# Substitutions in a nanobody against dephospho-CoA kinase

Target, dephospho-CoA kinase: MIIGITGKNAAGKGELAEHLKSKGFVYFSLSDALRDEATKQGLDHSRDVLIKLGTEIRGKFGNGILAVKINEKISKLQNKDIVVDSIRNPGEIEELRKNDGFILIGVHTDSKIRFERLLNRGRTGDSKTFEEFEEHEKKENNDEGSGQQLDKCMGLVDKIINSNGTIEEANDGLDLYLDSLENQ

Starting nanobody, numbered sequentially along the chain: QVQLQESGGGLVQPGGSLRLSCSASGSFFSRYRMGWYRQALGKQRELVANIASSGFPSYIDSVKGRFTISRDNAKNMVYLQMNSLKPEDTAVYFCNAQDSSDIYDEDFQPYWGQGTQVTVSS

A model of the two together, with the target as the first chain:
Amino acid sequence: MIIGITGKNAAGKGELAEHLKSKGFVYFSLSDALRDEATKQGLDHSRDVLIKLGTEIRGKFGNGILAVKINEKISKLQNKDIVVDSIRNPGEIEELRKNDGFILIGVHTDSKIRFERLLNRGRTGDSKTFEEFEEHEKKENNDEGSGQQLDKCMGLVDKIINSNGTIEEANDGLDLYLDSLENQ
Amino acid sequence: QVQLQESGGGLVQPGGSLRLSCSASGSFFSRYRMGWYRQALGKQRELVANIASSGFPSYIDSVKGRFTISRDNAKNMVYLQMNSLKPEDTAVYFCNAQDSSDIYDEDFQPYWGQGTQVTVSS
């Protein structure tokens, strides 16, 4: 079984990914394909370096290139359940759907709750206020040139998991959905 | 927060071997991409090797075939086995932890250890 996870920063993707790992899933992040490429080029993994590299290789090879690279790694695994994180554009979804029975989960959490989660972690970046956070997200999520199209990705999911509440509630929602697929 | 502590450095002759260890504290260790960087005297810190949470390693060309990175998620440990050591491998080696999540997240901050000295000399 291959499950993709998409959603905005601090929506709860990490917690759902950890939940799937506890069930034996092997974790991949599309951003790790970018980190692997940076390593090959002798580049460090600072955010600015990785963003620039990502823009360059998506521009040269297409918006789905990170998913192509992850599919190559997936092809080396046999009889494994897999979760793929950091899916941010439709081109990546198209590539991952080449895997038979690929399921895309969208994780939704209200933006104010996500901002408060980031504040509590000290991870708001340059955004000091909620208004700055929203403005920055809107800019990033609508930049087709950078390959950031999360709103389009959420329109392509097979199931939305709401994570406004507790981690346990979101995990239970995912488990219920997966159980429903086994009974088909 | 993640706290990292390296060990296993030392003095070794050319052609020798050392095994570096890095212990990590904190939650969600299995999510992190773990890595080793090194800094020779008078030079900038450079990436040496890193390993994804999936267990797939990557290396710079100069250490490929000589160095092996591995991880033990149950023990929150990362290792660097260094074989066929050369004088140019002399440096302070730093453990690094980086969240494997999307790099486009608003705040993306790696964690660093204090370093361990490796000296390769005759």
């Amino acid at each position: 079984m291959i499950i993709g996870i998409t959603g905005k920063n601090a929506a709860g993707k990490g917690e759902l990914a950890e939940h799937l790992k506890s069930k034996g899933f092997v974790y991949f992040s599309l951003s790790d394909a970018l980190r692997d490429e940076a390593t090959k080029q002798g580049l460090d993994h600072s955010r600015d370096v990785l963003i620039k590299l990502g823009t360059e290789i998506r521009g040269k090879f297409g918006n789905g290139i990170l998913a192509v690279k992850i599919n190559e790694k997936i092809s080396k695994l046999q009889n494994k359940d897999i979760v793929v994180d950091s899916i941010r554009n439709p081109g990546e979804i198209e590539e991952l759907r080449k895997n038979d029975g690929f399921i895309l989960i969208g994780v939704h959490t209200d933006s104010k709750i996500r901002f408060e989660r980031l504040l509590n972690r000290g991870r708001t970046g340059d955004s000091k206020t909620f208004e700055e956070f929203e403005e920055h997200e809107k800019k990033e999520n609508n930049d087709e040139g950078s390959g950031q199209q999360l709103d389009k990705c959420m329109g392509l999911v097979d199931k939305i998991i709401n994570s406004n509440g507790t981690i346990e509630e979101a995990n239970d929602g995912l488990d219920l959905y997966l159980d429903s697929l086994e009974n088909q | 927060q993640v706290q990292l502590q390296e060990s296993g450095g030392g003095l070794v002759q050319p052609g020798g071997s050392l095994r570096l260890s890095c212990s990590a504290s904190g939650s969600f260790f299995s999510r992190y991409r773990m890595g080793w960087y090194r800094q020779a005297l008078g030079k900038q810190r450079e990436l040496v090797a890193n390993i994804a949470s999936s267990g797939f390693p990557s290396y710079i060309d100069s250490v490929k075939g000589r160095f092996t990175i591995s991880r033990d998620n149950a023990k929150n440990m990362v290792y660097l086995q260094m074989n066929s050591l050369k004088p140019e491998d002399t440096a302070v080696y730093f453990c690094n932890a980086q969240d494997s999540s999307d790099i486009y997240d608003e705040d993306f901050q790696p964690y660093w250890g204090q370093g361990t000295q490796v000296t390769v000399s005759s």

All structures and binding outcomes here are computed predictions, and none comes from an assay.

## Mutant 1

What does p.Ile103Val do in the binder's CDR3?

Prediction: Binding is strengthened. Valine keeps the backbone hydrogen bonds to target Ser31 and Arg47 and still rests against Leu50, but packs against Arg47 instead of Ile51. The shorter branch may fit more comfortably here. The substitution is carried forward.

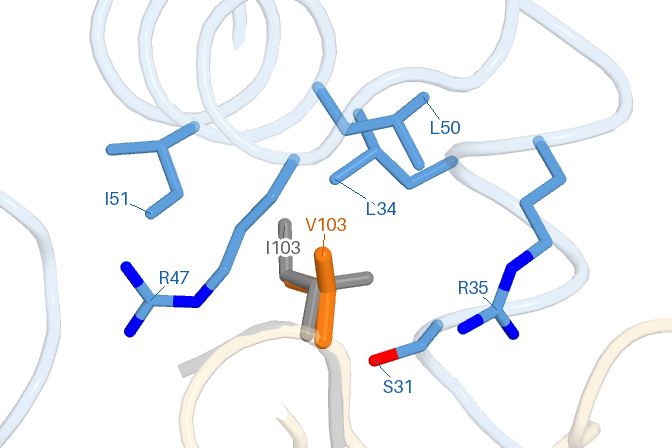
p.Ile103Val near target Ser31, Arg47, Leu50 and Ile51, with the old side chain gray, the new one orange and target residues blue. In every panel, a dashed line is a polar contact in that particular model; only those that persist from model to model count as bonds in the text.

## Mutant 2

How does p.Ser58Thr in CDR2 compare with the best design so far?

Prediction: It is a poorer predicted binder and is dropped. Threonine keeps serine's hydrogen bond to target Asp36 and its contact with Thr39, adding packing against Asp36 and Lys40. These contacts do not explain the decline.

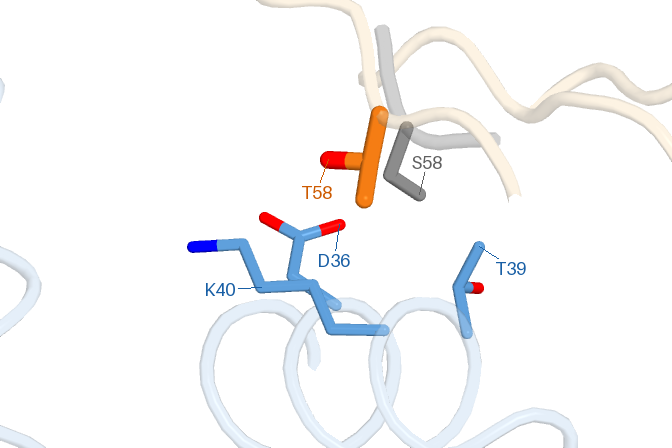
p.Ser58Thr beside target Asp36, Thr39 and Lys40.

## Mutant 3

What happens when p.Phe28Ser and p.Arg31Leu in CDR1 join p.Asp99Asn and p.Ser101Gly in CDR3?

Prediction: Affinity is higher, and all four are kept. Leu31 settles against target Glu18, Lys21 and Tyr27, where arginine only grazed the surface. Ser28 gives up most of phenylalanine's contact with Glu18, while positions 99 and 101 retain their backbone hydrogen bonds to target Arg35. Leucine's nonpolar packing is a plausible contributor, but no single substitution can be credited.

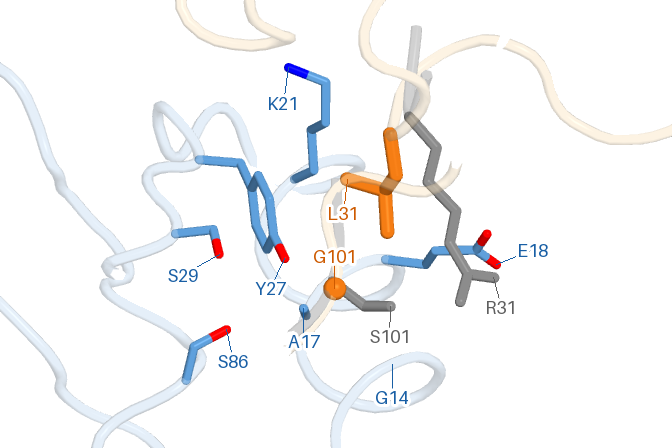
p.Ser101Gly and p.Arg31Leu with target Gly14, Glu18, Lys21, Tyr27, Ser29 and Ser86.

## Mutant 4

What follows from p.Phe56Tyr in CDR2 with p.Asn99Lys, p.Val103Pro and p.Asp107Tyr in CDR3?

Prediction: The set greatly weakens binding and is discarded. Phe56 lay against target Phe28, Lys73, Lys76 and Leu77, and Asp107 against Arg47, but neither tyrosine finds a stable contact. Lys99 loses the backbone hydrogen bond to target Arg35. Proline, which has no amide hydrogen to donate, loses the one to target Ser31. Any of these could contribute.

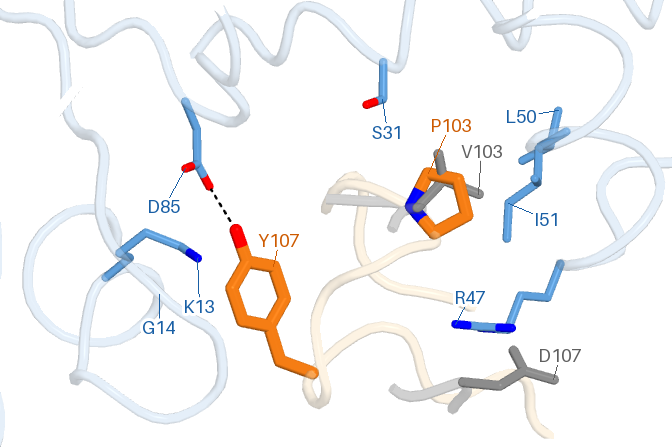
p.Val103Pro and p.Asp107Tyr with target Ser31, Arg47, Leu50 and Ile51.

## Mutant 5

How does CDR2 respond to p.Ser54Asp?

Prediction: This substitution is highly damaging and is not kept. Serine sat against target Phe28, whereas aspartate makes no lasting contact. The binder's Phe56 also comes away from target Phe28 and Lys76. A charged group is probably costly to bury beside that aromatic ring, which may unseat the loop.

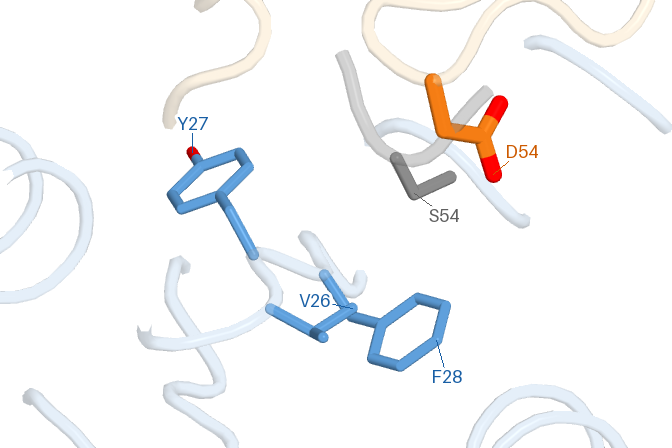
p.Ser54Asp beside target Val26, Tyr27 and Phe28.

## Mutant 6

What is the effect of p.Arg33Ser in CDR1?

Prediction: The mutant is a better predicted binder and becomes the best design so far. Arginine formed salt bridges with target Asp32 and Asp36, but also pressed against the positively charged Arg35. Serine gives up those bridges and hydrogen-bonds to Arg35, while the binder's framework Tyr37 gains contact with target Asp44. Relief from crowding and like-charge repulsion may outweigh the lost ion pairs.

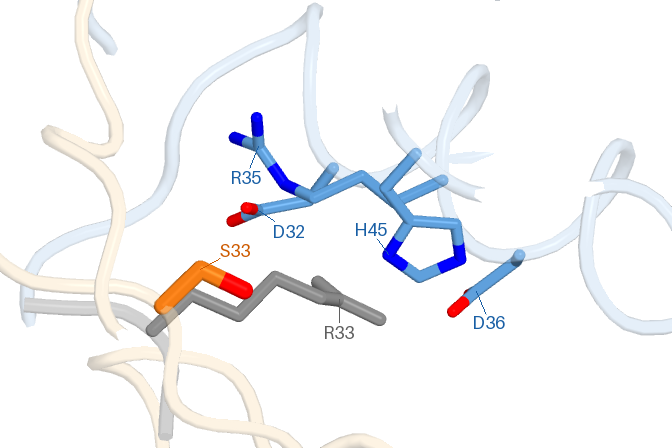
p.Arg33Ser near target Asp32, Arg35, Asp36 and His45.

## Mutant 7

What if the reversions p.Ser28Phe, p.Ser33Arg and p.Gly101Ser accompany p.Gln109Glu in CDR3?

Prediction: Affinity is much lower, so the set is dropped. Arg33 recovers its salt bridges to target Asp32 and Asp36, and Ser101 makes a backbone hydrogen bond to Arg35. However, the hydrogen bonds that Ser28 had formed with target Glu18 and Gln109 with target Arg123 both disappear. Position 33 agrees with mutant 6, though it need not account for the whole decline.

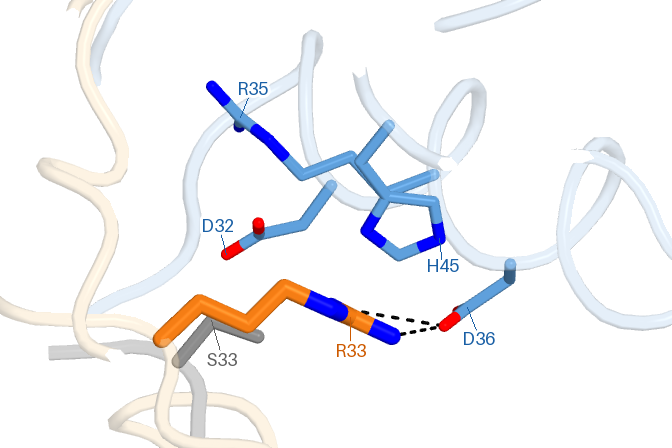
p.Ser33Arg near target Asp32, Arg35, Asp36 and His45.

## Mutant 8

How does an aromatic ring fare at the same CDR1 site, with p.Ser33Tyr?

Prediction: It weakens binding, and serine stays. Tyrosine touches target Asp32, Arg35 and His45 and hydrogen-bonds to Asp36. Yet serine's hydrogen bond to Arg35 goes, and the binder's Tyr37 loses hold of target Asp44 and His45. Since uncharged tyrosine and charged arginine both trail serine, bulk seems to be part of the problem.

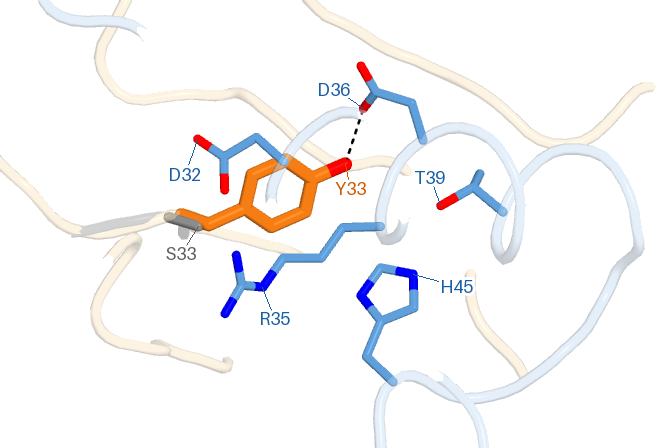
p.Ser33Tyr with target Asp32, Arg35, Asp36, Thr39 and His45.

## Mutant 9

What comes of p.Asn50Leu in CDR2 with p.Tyr104Leu, p.Asp105Met and p.Phe108Glu in CDR3?

Prediction: The combination is severely damaging and is set aside. Leu104 preserves tyrosine's packing but cannot hydrogen-bond to target Arg58. Met105 forfeits aspartate's salt bridges to target Lys13 and Arg88. Leu50 adds contact with target Arg35, and Glu108 trades packing on Arg47 for a salt bridge with Arg123. The lost polar partners in this basic region are a likely cost.

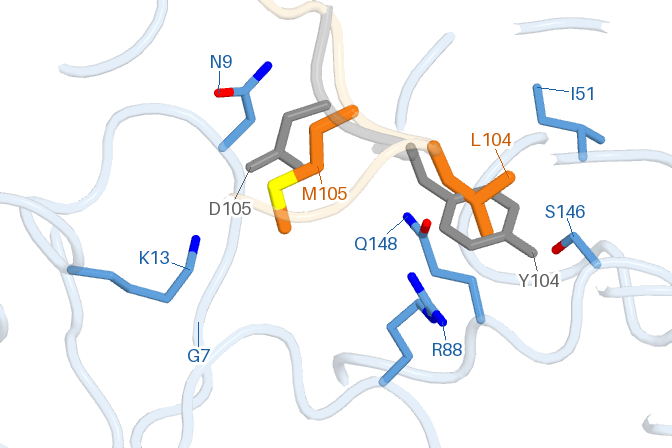
p.Tyr104Leu and p.Asp105Met with target Asn9, Lys13, Ile51, Arg88 and Gln148.

## Mutant 10

What about p.Ser28Thr in CDR1, p.Phe56Leu and p.Tyr59His in CDR2, and p.Asp102Ser in CDR3?

Prediction: Together they make a poorer predicted binder and are not retained. Thr28 loses the hydrogen bond to target Glu18, and Leu56 keeps only Lys73 of phenylalanine's partners. Ser102 holds the backbone hydrogen bond to target Ser86 but lacks the charge to pair with Arg88. Position 59 only brushes target Thr39 either way. The separate costs cannot be untangled.

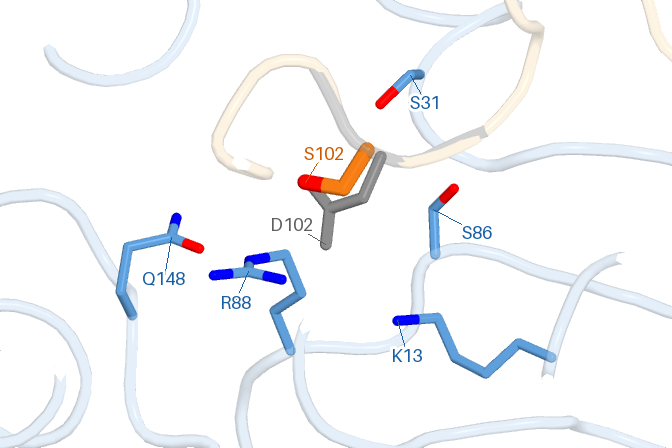
p.Asp102Ser near target Lys13, Ser86 and Arg88.

## Mutant 11

Does the added methyl of p.Ser30Thr matter in CDR1?

Prediction: It is tolerated, with affinity about the same, and is not adopted. Threonine reproduces serine's hydrogen bond to target Glu18, along with the backbone hydrogen bond and packing at Lys21. Either small hydroxyl side chain appears to serve.

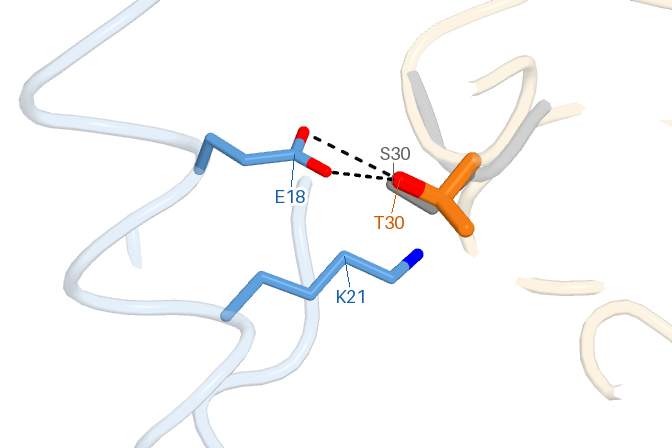
p.Ser30Thr beside target Glu18 and Lys21.

## Mutant 12

What does p.Gly101Tyr do within CDR3?

Prediction: Affinity is lower, so glycine remains. Glycine lies lightly against target Tyr27, Ser29, Ser31, Arg35, Asp85 and Ser86. Tyrosine reaches target Gly14, while the binder's Ser30 loses its backbone hydrogen bond to Lys21. A large ring in such close surroundings may push the neighbouring loop aside.

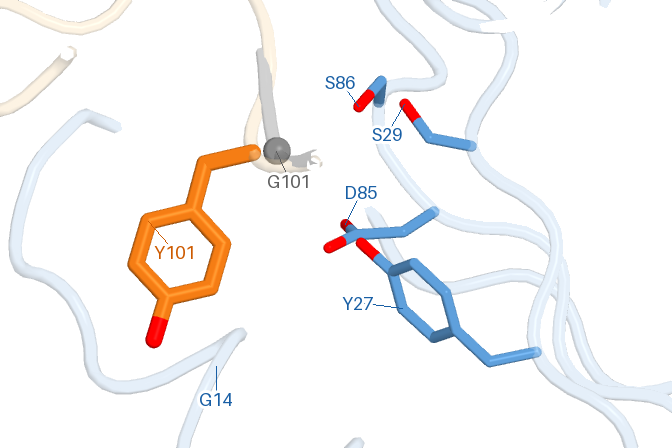
p.Gly101Tyr among target Gly14, Tyr27, Ser29, Asp85 and Ser86.

## Mutant 13

What difference does the hydroxyl of p.Phe108Tyr make in CDR3?

Prediction: Binding is essentially unchanged, and phenylalanine stays. Tyrosine still rests on target Arg47 and adds a hydrogen bond to the backbone of His45, but the binder's Gln98 loses its bond to target Arg35. The gain and loss may cancel.

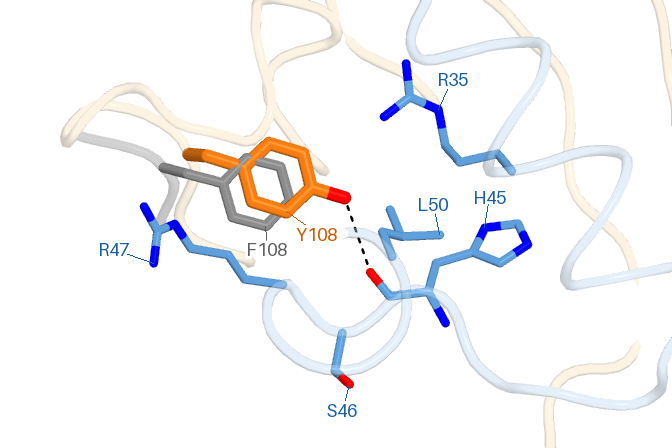
p.Phe108Tyr near target Arg35, His45 and Arg47.

## Mutant 14

How do p.Ser30Tyr, p.Ser53Tyr, p.Phe56Tyr and p.Asp102Tyr, spread across the three CDRs, act together?

Prediction: They sharply weaken binding and are dropped. Tyr30 loses serine's hydrogen bonds to target Glu18 and Lys21, Tyr53 adds packing on Lys21, and Tyr56 leaves target Phe28, Lys76 and Leu77. Tyr102 exchanges the salt bridge with target Arg88 for hydrogen bonds to Arg58 and Gln148, while the binder's Tyr104 loses its own bond to Arg58. The new rings seem to displace existing interactions.

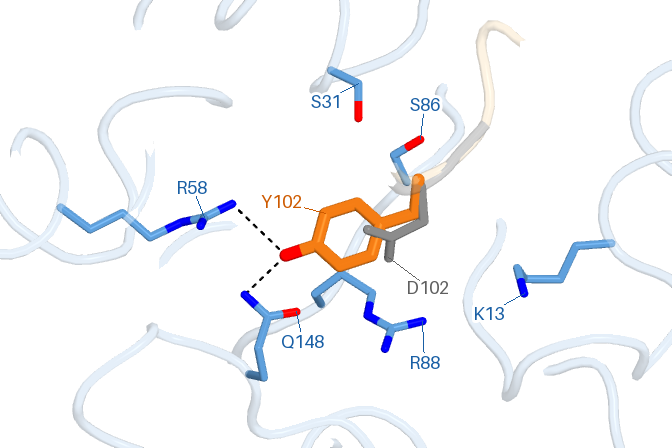
p.Asp102Tyr near target Arg58, Ser86, Arg88 and Gln148.

## Mutant 15

What results from p.Ala52Asn and p.Ser58Tyr in CDR2 with p.Val103Tyr and p.Glu106Arg in CDR3?

Prediction: Affinity stays about level, and the set is not carried forward. Asn52 gains a hydrogen bond to target Asp36, and Tyr58 bonds to Lys73 instead of Thr39. Tyr103 leaves target Arg47 and Leu50 to hydrogen-bond with the backbone of Gly7 and Ile87. Arg106 turns a like-charge approach to target Glu140 into a salt bridge. Lost contacts, including the hydrogen bond from binder Ser53 to target Lys21, may offset these gains.

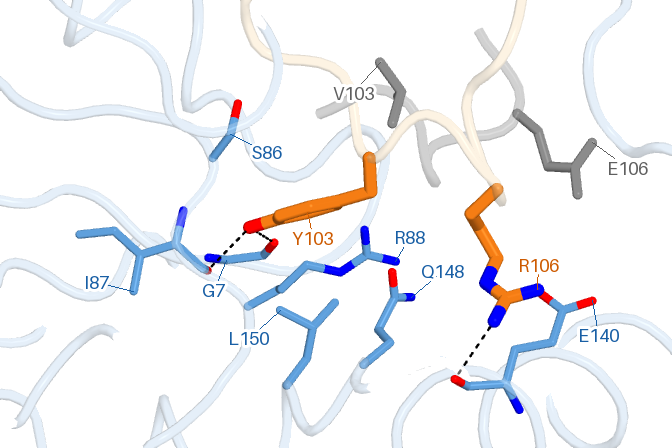
p.Val103Tyr and p.Glu106Arg with target Gly7, Ile87, Arg88 and Glu140.

## Mutant 16

What does p.Ser53Tyr in CDR2 do on its own?

Prediction: It gives a poorer predicted binder and is not kept. Like serine, tyrosine hydrogen-bonds to target Lys21 and touches Tyr27, and it also packs on Lys21. Meanwhile the binder's Ser30 loses its grip on that lysine, and Leu31 leaves target Gly14. The ring may compete with CDR1 for space.

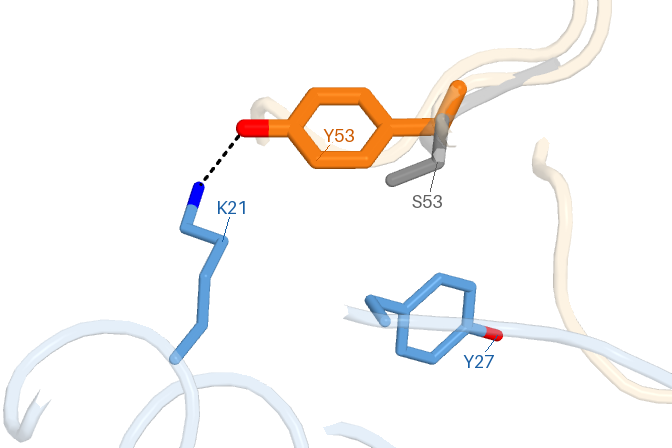
p.Ser53Tyr beside target Lys21 and Tyr27.

## Mutant 17

How does p.Ser33Asn in CDR1 combine with p.Gln98Glu, p.Ser100Arg and p.Tyr104Met in CDR3?

Prediction: The group is damaging and is discarded. Glu98 gains a salt bridge with target Arg35 but loses the bond to His45. Asn33 no longer hydrogen-bonds to Arg35, and Arg100 swaps backbone bonds to target Ser29 and Arg35 for one to Tyr27. Met104 loses the hydrogen bonds to target Arg47 and Arg58. One new ion pair apparently cannot replace this network.

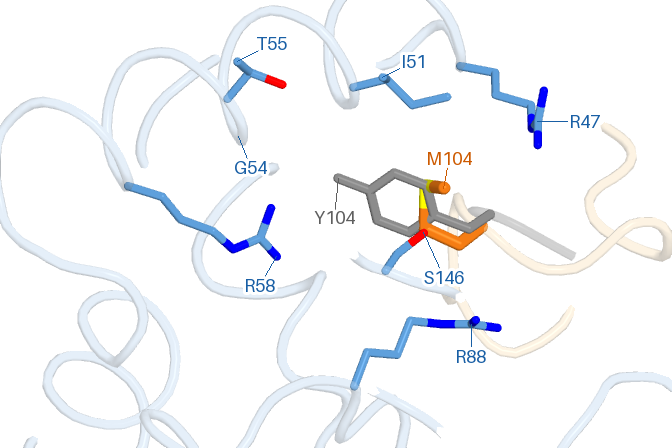
p.Tyr104Met near target Arg47, Ile51, Arg58 and Arg88.

## Mutant 18

What is the effect of p.Tyr111Asn at the end of CDR3?

Prediction: Affinity is lower, and tyrosine is retained. Tyrosine only skims target Arg123, and asparagine has no persistent target contact. So small a change in contacts leaves the result unexplained, although the ring might support the loop's shape.

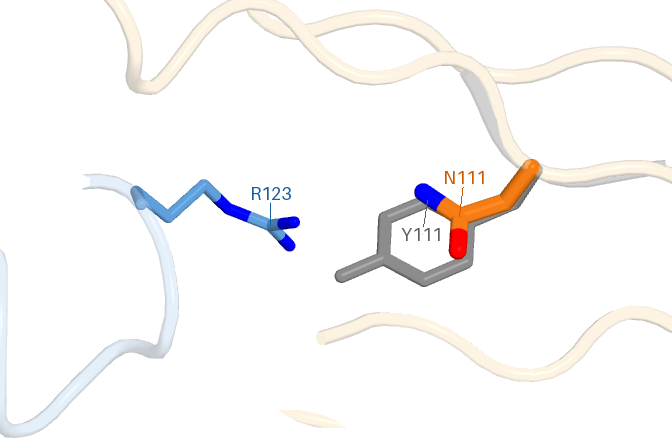
p.Tyr111Asn near target Arg123.

## What this target wants from a binder

The overall best is mutant 6, a far better predicted binder than the starting nanobody. It carries p.Phe28Ser, p.Arg31Leu, p.Arg33Ser, p.Asp99Asn, p.Ser101Gly and p.Ile103Val.

Final sequence: QVQLQESGGGLVQPGGSLRLSCSASGSSFSLYSMGWYRQALGKQRELVANIASSGFPSYIDSVKGRFTISRDNAKNMVYLQMNSLKPEDTAVYFCNAQNSGDVYDEDFQPYWGQGTQVTVSS

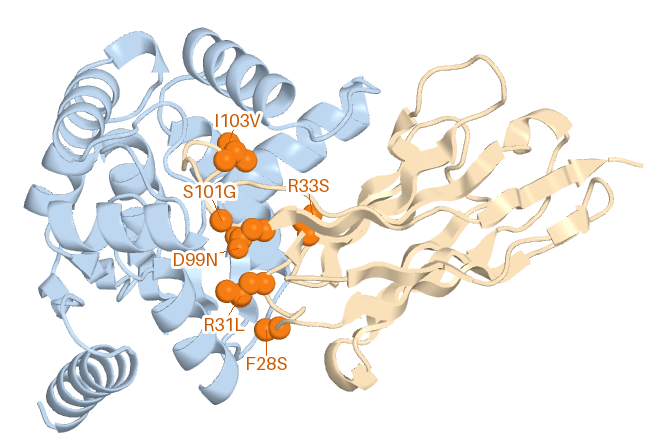
The final complex, with the target pale blue, the binder pale orange and side chains that differ from the start as orange spheres.

Single substitutions give the clearest guidance. The predictions favor small, uncharged binder residues at close approaches: Ser33 against target Arg35, Ser53 by Lys21, Ser54 against Phe28, and Gly101 near Ser29 and Ser86. They prefer valine to isoleucine at 103, serine to threonine at 58, and tyrosine to asparagine at 111. Position 30 accepts serine or threonine, and 108 phenylalanine or tyrosine.

With less certainty, because these were only changed in groups, the predictions favor Leu31 against target Tyr27 and Phe56 against target Phe28 and Leu77. The same holds for Asp102 and Asp105 pairing with target Arg88, and Tyr104 hydrogen-bonding to target Arg58.

They disfavor arginine at binder position 33, aspartate at 54, and tyrosine at 33, 53 or 101. Added contacts and salt bridges do not reliably raise predicted affinity, especially when a larger side chain costs its neighbours their hold on the target.